Mutations in a nanobody directed at a YafQ family toxin

The target is a YafQ family toxin from a type II toxin-antitoxin system of Actinomycetota. Its site lies near the N terminus, where a strand and neighbouring helices present hydrophobic side chains bordered by charged ones. The binder is a nanobody (VHH) of 121 residues.

Target sequence: MLRVAYTAKFQRDVKRLKKKHYDLGPLEALIDLVAQNTPEALEELRRRHNMHDLKGEWSGSRECHVANAGDWLVIWRDEDTFVIFQRTGSHDDLFR

Starting binder sequence: EVQLVESGGGLVQAGGFLRLSCELRGSTLNAPRAAWFRQAPGKEREFVAGMGLFGEYAEFVKGRFTISRDNAKSTVYLQMSSLKPEDTAIYFCARSVRFGGGRNPESYQYWGRGTQVTVSS

This is the structural model for those sequences.
Amino acid sequence: MLRVAYTAKFQRDVKRLKKKHYDLGPLEALIDLVAQNTPEALEELRRRHNMHDLKGEWSGSRECHVANAGDWLVIWRDEDTFVIFQRTGSHDDLFR
Amino acid sequence: EVQLVESGGGLVQAGGFLRLSCELRGSTLNAPRAAWFRQAPGKEREFVAGMGLFGEYAEFVKGRFTISRDNAKSTVYLQMSSLKPEDTAIYFCARSVRFGGGRNPESYQYWGRGTQVTVSS
């Protein structure tokens, strides 16, 4: 299981979601799934969470949906020994 | 070696308050979720509060207790208020390698030795 880090923006995003009364359980489960970094976890991320690589300014980062559907996204970057979570929120919040 | 050390327990009158502390001592621990459990004599160890990203509480303590953490001091806290005699128990600090370690004691890999809380009527 990889170590996990957060950007300052990710932490602010999480605080905003909590103020909006989001159930953060699915986000915590997703963080654990990404941190597992096993073939099975990656397959679940691709199949159930629509994981894909980002392009352009976000090159080197990945995105997925927190739930099986809906408008709740997470963006992270893989580093050599850890993953760093960069953003979470709606498409409008992240890509305006 | 990794040790979780609870403190702040003691004897208090009903309606009183206590602040429990759990300090991580030793090497760096990659266990992001912290939780408090309690065990009264003759009962199973039960979930009180947990914190991965934000605080989570058992139904019986919600509103009276607050979990918080100070990462700079490697310490997690349980602020307890409006204490009742039924809160009398040994309180254990626990850590899980998963953020969503849940409410089951079996989900936690690291445990402190506990601190006694006694609430008199």
């Amino acid at each position: 299981m990889l170590r996990v880090a957060y950007t300052a923006k990710f932490q602010r995003d999480v605080k905003r979601l909590k103020k909006k009364h989001y159930d953060l359980g699915p986000l915590e489960a997703l963080i654990d799934l990404v941190a597992q970094n096993t073939p099975e976890a990656l397959e679940e991320l691709r199949r159930r969470h629509n994981m894909h690589d980002l392009k352009g300014e976000w090159s080197g980062s990945r995105e997925c949906h927190v739930a099986n559907a809906g408008d709740w996204l997470v963006i992270w970057r893989d580093e050599d020994t850890f993953v760093i979570f960069q953003r979470t929120g709606s498409h409008d919040d992240l890509f305006r | 070696e990794v040790q979780l050390v609870e403190s702040g327990g003691g004897l208090v009158q009903a309606g009183g308050f206590l602040r429990l502390s759990c300090e991580l001592r030793g090497s760096t621990l990659n266990a992001p979720r912290a939780a408090w459990f309690r065990q009264a004599p003759g009962k199973e160890r039960e979930f009180v509060a947990g914190m991965g990203l934000f605080g989570e509480y058992a139904e019986f303590v919600k509103g009276r207790f607050t979990i918080s953490r100070d990462n700079a001091k490697s310490t997690v806290y349980l602020q307890m208020s409006s204490l009742k005699p039924e809160d009398t128990a040994i309180y254990f600090c626990a850590r899980s390698v998963r953020f969503g370690g849940g409410r089951n004691p079996e989900s936690y890999q690291y445990w402190g030795r506990g601190t006694q809380v006694t609430v008199s009527s």

Residues are numbered sequentially along each chain, not by an antibody scheme. All structures and outcomes described here are computed predictions, plausible but unverified by experiment.

In the starting complex, binder L53 in CDR2 rests against target Y6, V14, L27, E28 and I31, and its backbone hydrogen-bonds to E28. Binder F54 covers target V14, K15, K18 and L24. In CDR3, binder F99 lies on target V4, Y6, E28 and I31, and the backbones of binder F99 and G100 hydrogen-bond to target D32. Each candidate is made from, and compared with, the best design so far, called the incumbent. All mutations are in the binder.

1. The N30R, P32L, L53F candidate looks like a worse binder than the incumbent in the prediction. It has no reliable pose, so its contacts are unknown. In CDR1, binder N30 only grazes target R3 beforehand and binder P32 makes no steady contact, whereas L53 is central to the interface. The loss cannot be assigned to any one mutation.

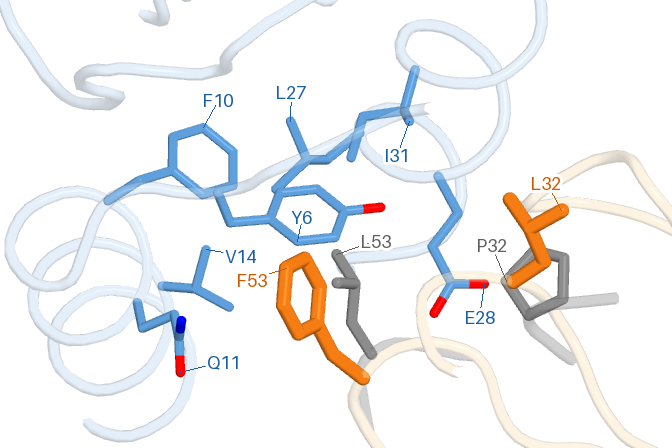
L53F and P32L near target Y6, V14, L27, E28 and I31, with old side chains in gray, new ones in orange and target residues in blue. Throughout, dashed lines are the polar contacts of just the one model drawn; some don't hold up in repeat predictions, and the text doesn't count them.

2. The G52R, F99N candidate is predicted to perform worse against the target than the incumbent. No dependable placement emerges. F99N swaps the ring lying on target V4, Y6 and I31 for a small polar amide, while G52R puts a long side chain on a CDR2 position that just brushes target E28. Lost hydrophobic burial and crowding are both possible causes.

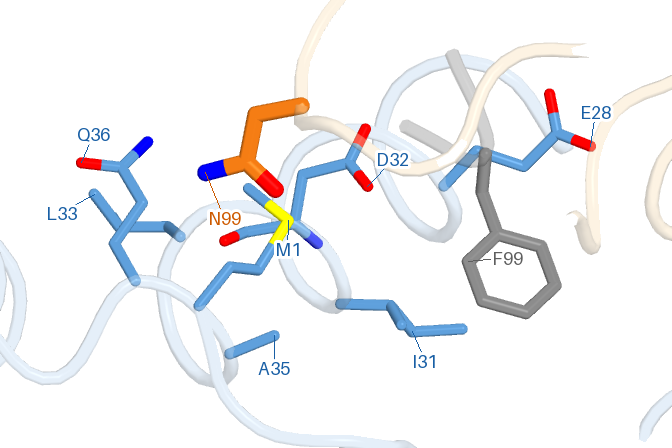
F99N near target E28, I31 and D32, with the candidate laid onto the earlier design's pose.

3. Together, F54S and R98K are predicted to be about affinity-neutral, and the incumbent stays. Binder S54 gives up the ring's packing and only skims target K18, L24 and E28. In CDR3, binder K98 settles against target M1 and D32, which arginine scarcely reached. Binder N30 gains contact with target R3, and binder F99 loses target V4. Either the ring at 54 contributes little or the gains offset its removal.

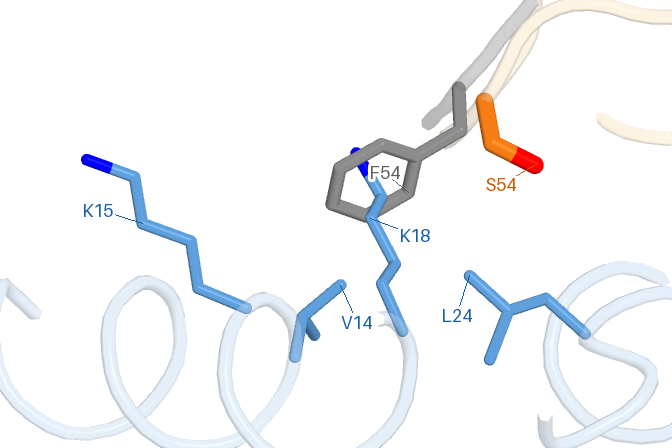
F54S beside target V14, K15, K18 and L24.

4. The L29R, N30R, L53F candidate is expected to engage the target less strongly than the incumbent does. Its pose is uncertain. Binder L29 has no steady contact to lose, but adjacent arginines in CDR1 could be repelled by target R3. The candidate also shares N30R and L53F with candidate 1, leaving both under suspicion.

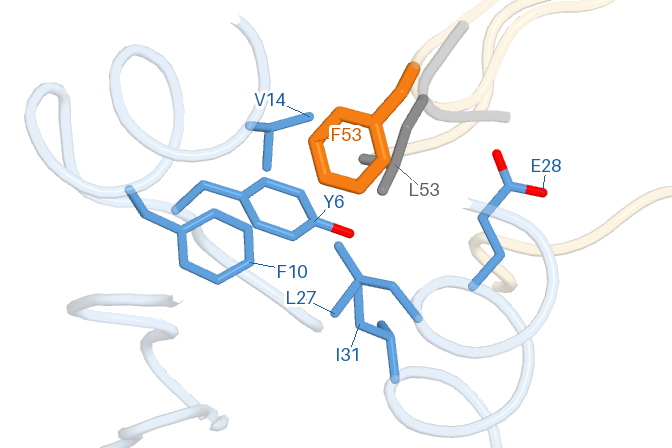
L53F among target Y6, F10, V14, L27, E28 and I31.

5. The pair G52Q and L53F impairs predicted binding relative to the incumbent. Again the model cannot place the binder with confidence. Both mutations add bulk to CDR2 near target E28 while binder F54 remains, so the loop may be overfilled.

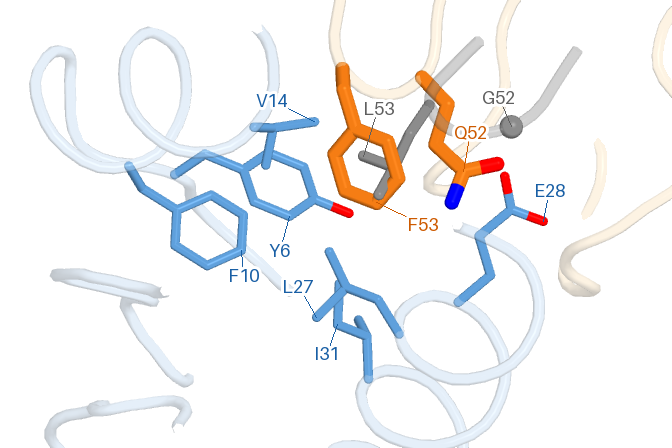
L53F and G52Q with target Y6, V14, L27, E28 and I31.

6. The A34S, F54S, V97F candidate looks like neither a better nor a worse binder in the model, and is not kept. Binder position 34 stays clear of the target, and position 97 only brushes target M1 as valine or phenylalanine. Binder S54 retains packing on target K18 alone, and binder F99 loses target V4. With candidate 3, this suggests that the ring at 54 is dispensable.

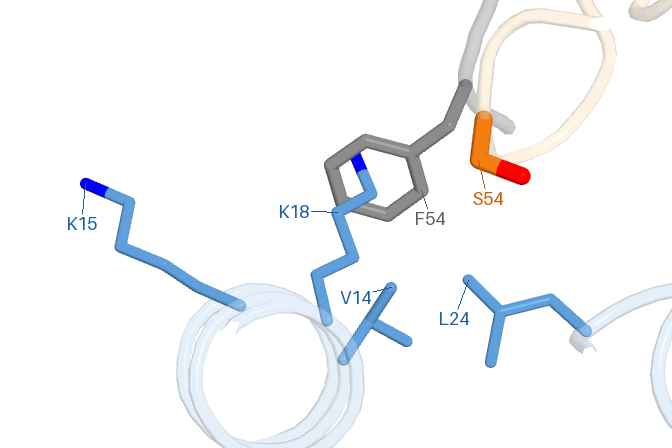
F54S with target V14, K15, K18 and L24.

7. The L53F, F54S candidate is predicted to perform better than the incumbent, and replaces it. Binder F53 keeps leucine's contacts with target V14, L27, E28 and I31, trades Y6 for L24, and adds a backbone hydrogen bond to K18 alongside that to E28. Binder S54 lightly touches target L24 and E28, while binder F99 gains packing on target D32 and loses V4. The earlier L53F candidates all retained F54, and the earlier F54S candidates were neutral. A reasonable inference is that the hydrophobic patch suits a ring at 53 when a small neighbour leaves it room, although L53F is never tested alone.

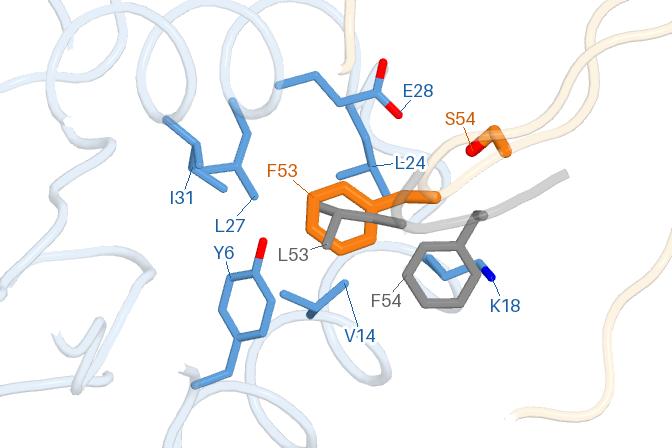
L53F and F54S against target V14, K18, L24, L27, E28 and I31.

8. Combined, G52I, F53Y and F99L are predicted to be strongly affinity-reducing. No trustworthy pose remains. The mutations place a branched side chain near target E28, add a hydroxyl to the ring on the hydrophobic patch, and remove the ring lying on target E28, I31 and D32. Any of these could be responsible.

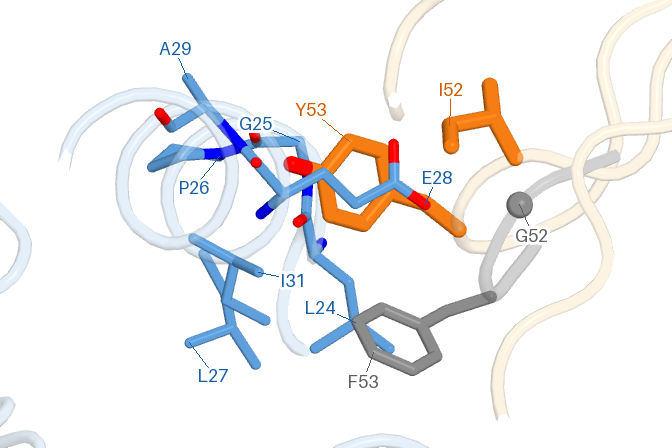
F53Y and G52I near target L24, L27, E28 and I31, with the candidate laid onto the earlier design's pose.

9. The N30W, F53P, R98G candidate is expected to engage the target far less strongly than the incumbent does. Its placement is unresolved. In the incumbent, binder N30 packs on target V4 and hydrogen-bonds to its backbone, an arrangement tryptophan is unlikely to copy. Proline at 53 lacks both the aromatic ring and a backbone NH, and glycine at 98 has no side chain to lay on target M1.

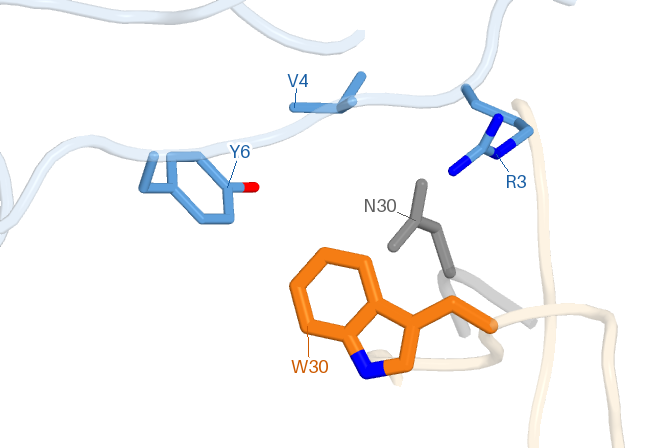
N30W near target R3, V4 and Y6, with the candidate laid onto the earlier design's pose.

10. L29R with N30R greatly impairs predicted binding. Although CDR2 and CDR3 are unchanged, the model finds no convincing pose. Binder L29 makes no steady contact, so the likelier causes are loss of the bond from binder N30 to the target V4 backbone and the added positive charge near target R3.

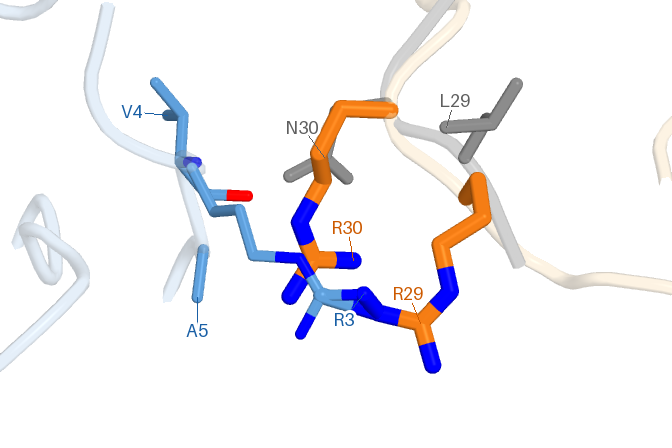
N30R and L29R beside target R3, V4 and A5.

11. The N30S, F53L, S96G candidate looks like a worse binder than the incumbent in the prediction. Binder S30 touches target R3 but loses the bond to V4. Binder L53 holds target L27 and E28 but releases V14, L24, I31 and the bond to K18, consistent with leucine underfilling the patch. Binder position 96 makes no steady contact either way, and a new hydrogen bond from binder N71 to target Q11 evidently does not compensate.

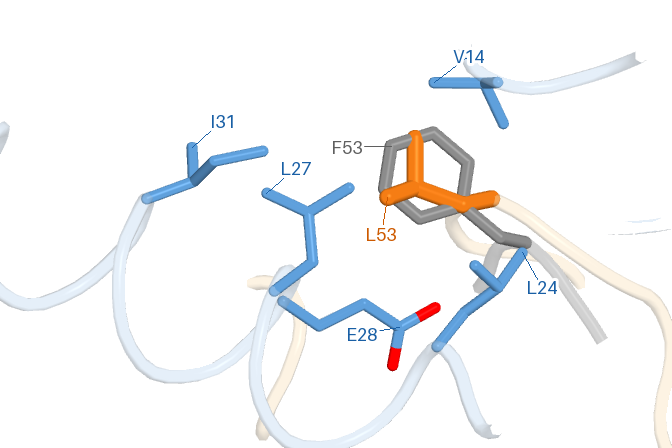
F53L facing target V14, L24, L27, E28 and I31.

12. The L29R, P32L, G100A candidate is predicted to perform far better against the target, and becomes the incumbent. Binder L32 packs on target V4, where proline made no steady contact. Binder N30 adds a hydrogen bond to the target L2 backbone and packs on R3. Binder R29 only grazes target R3, and binder A100 preserves the backbone bond to target D32. A closer fit of CDR1 along the target strand plausibly explains the gain, though no mutation is isolated. The presence of L29R here points to N30R as the liability in candidate 10.

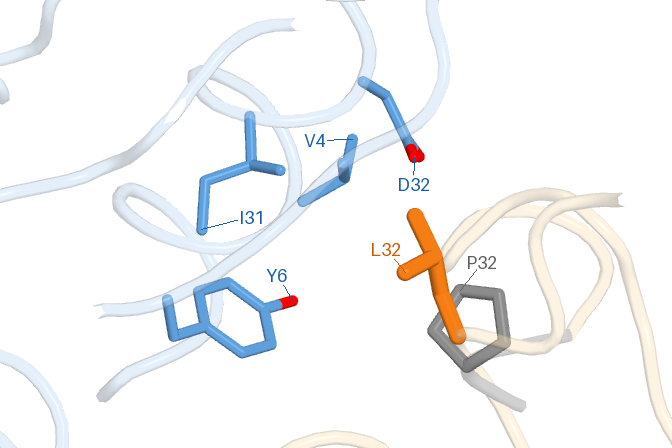
P32L beside target V4, Y6, I31 and D32.

13. The N30R, R98K pair is predicted to be sharply affinity-reducing. Binder R30 loses asparagine's hydrogen bonds to the target L2 and V4 backbone and keeps only a glancing contact with V4. Binder R29 now lies close to the like-charged target R3. Binder K98 packs on target M1 as arginine did, so the damage probably originates at position 30.

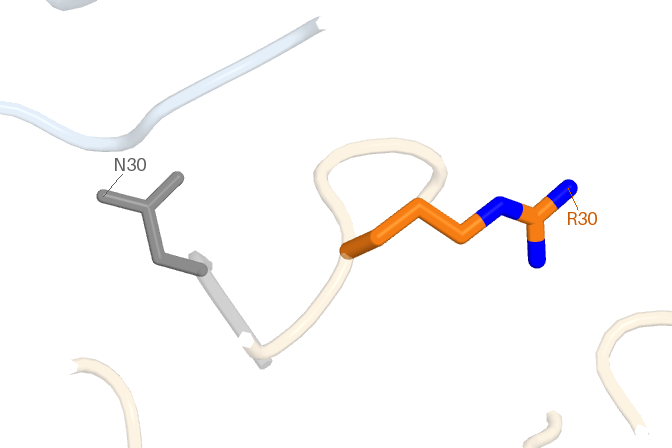
N30R, with the old binder laid onto the new pose and no target residue close enough to be drawn.

14. The G55E, R98K candidate is expected to engage the target more strongly than the incumbent does, and takes its place. In CDR2, binder E55 forms a salt bridge with target K18, where glycine had no steady contact. Binder K98 packs on target D32 instead of M1. Each new side chain meets an opposite charge, so either may contribute. This result further implicates N30R in candidate 13.

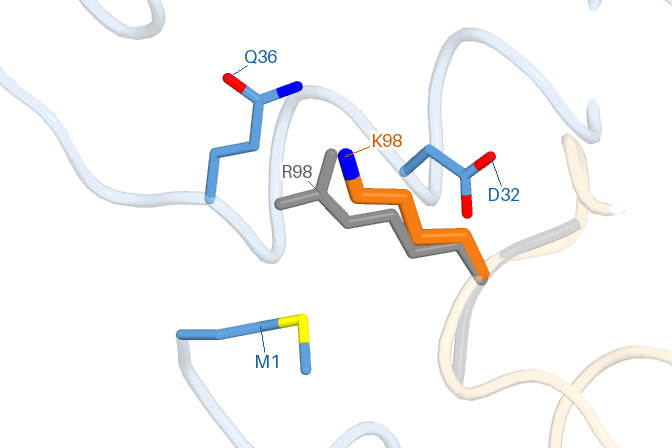
R98K near target M1, D32 and Q36.

15. N30I with F53Y severely impairs predicted binding. The binder adopts a different pose. Binder I30 cannot hydrogen-bond through its side chain and instead lies on target V4, I31 and D32. Binder Y53 sits on target V14, K15, K18 and L24, having left Y6, L27, E28 and I31 and lost its backbone bonds. Either mutation could drive the shift.

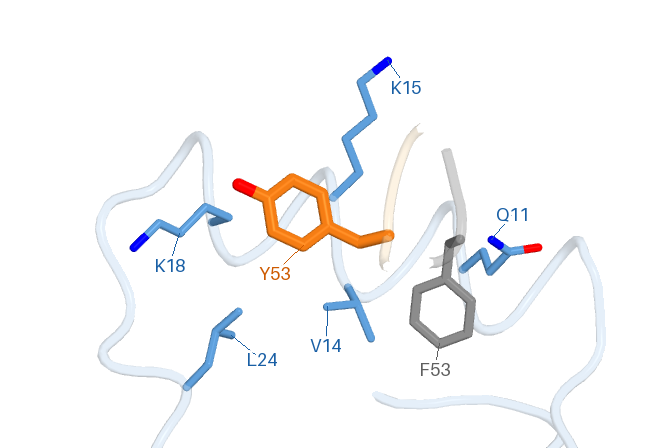
F53Y near target V14, K15, K18 and L24, with the old binder laid onto the new pose.

16. The N30V, L32I candidate looks like a far worse binder than the incumbent in the model. Binder I32 still packs on target V4, but binder V30 makes no steady contact, and binder R29 again approaches the positive charge of target R3. Loss of asparagine's hydrogen bonds to the strand is the most likely explanation.

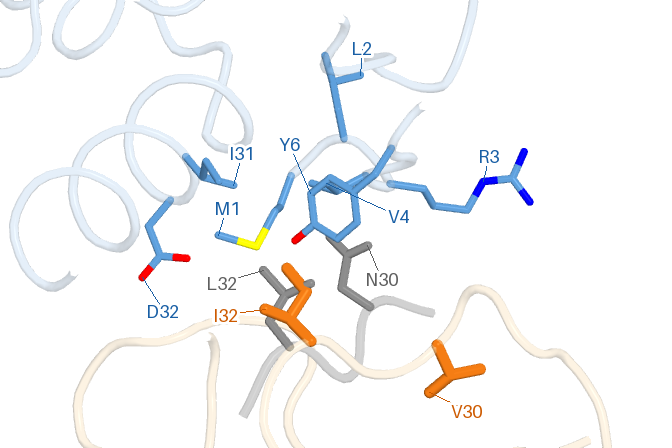
N30V and L32I with target L2, R3, V4, Y6, I31 and D32.

The best design overall is candidate 14, which carries L29R, P32L, L53F, F54S, G55E, R98K and G100A. It is predicted to bind far better than the starting binder, with a confidently modelled interface.

Final binder sequence: EVQLVESGGGLVQAGGFLRLSCELRGSTRNALRAAWFRQAPGKEREFVAGMGFSEEYAEFVKGRFTISRDNAKSTVYLQMSSLKPEDTAIYFCARSVKFAGGRNPESYQYWGRGTQVTVSS

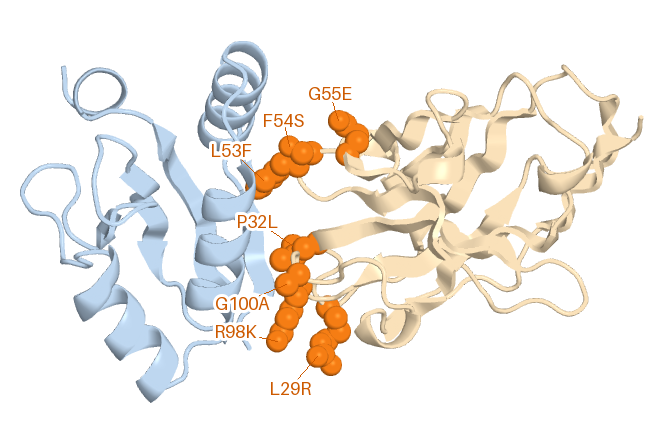
The whole final complex, with the target in pale blue, the binder in pale orange and side chains that differ from the start as orange spheres.

The predictions favor a binder that holds both the target's N-terminal strand and its helical patch. At the strand, they favor asparagine at binder 30, hydrogen-bonded to the target L2 and V4 backbone, with leucine at binder 32 against V4. On the patch formed by target Y6, V14, L24, L27 and I31, they favor phenylalanine at binder 53, backbone-bonded to K18 and E28, next to a small residue at 54. At the margins, they favor an acidic residue at binder 55 facing target K18, lysine at binder 98 against target D32, and phenylalanine at binder 99 over target E28 and I31, with the backbone of binder 99 and 100 bonded to D32.

The predictions most consistently disfavor replacing binder N30, whether by a charged, aromatic, aliphatic or shorter polar residue. They also disfavor candidates that enlarge binder G52, replace F99, put tyrosine or proline at 53, or keep rings at both 53 and 54. Because these mutations always appear with others, their individual costs remain inferred.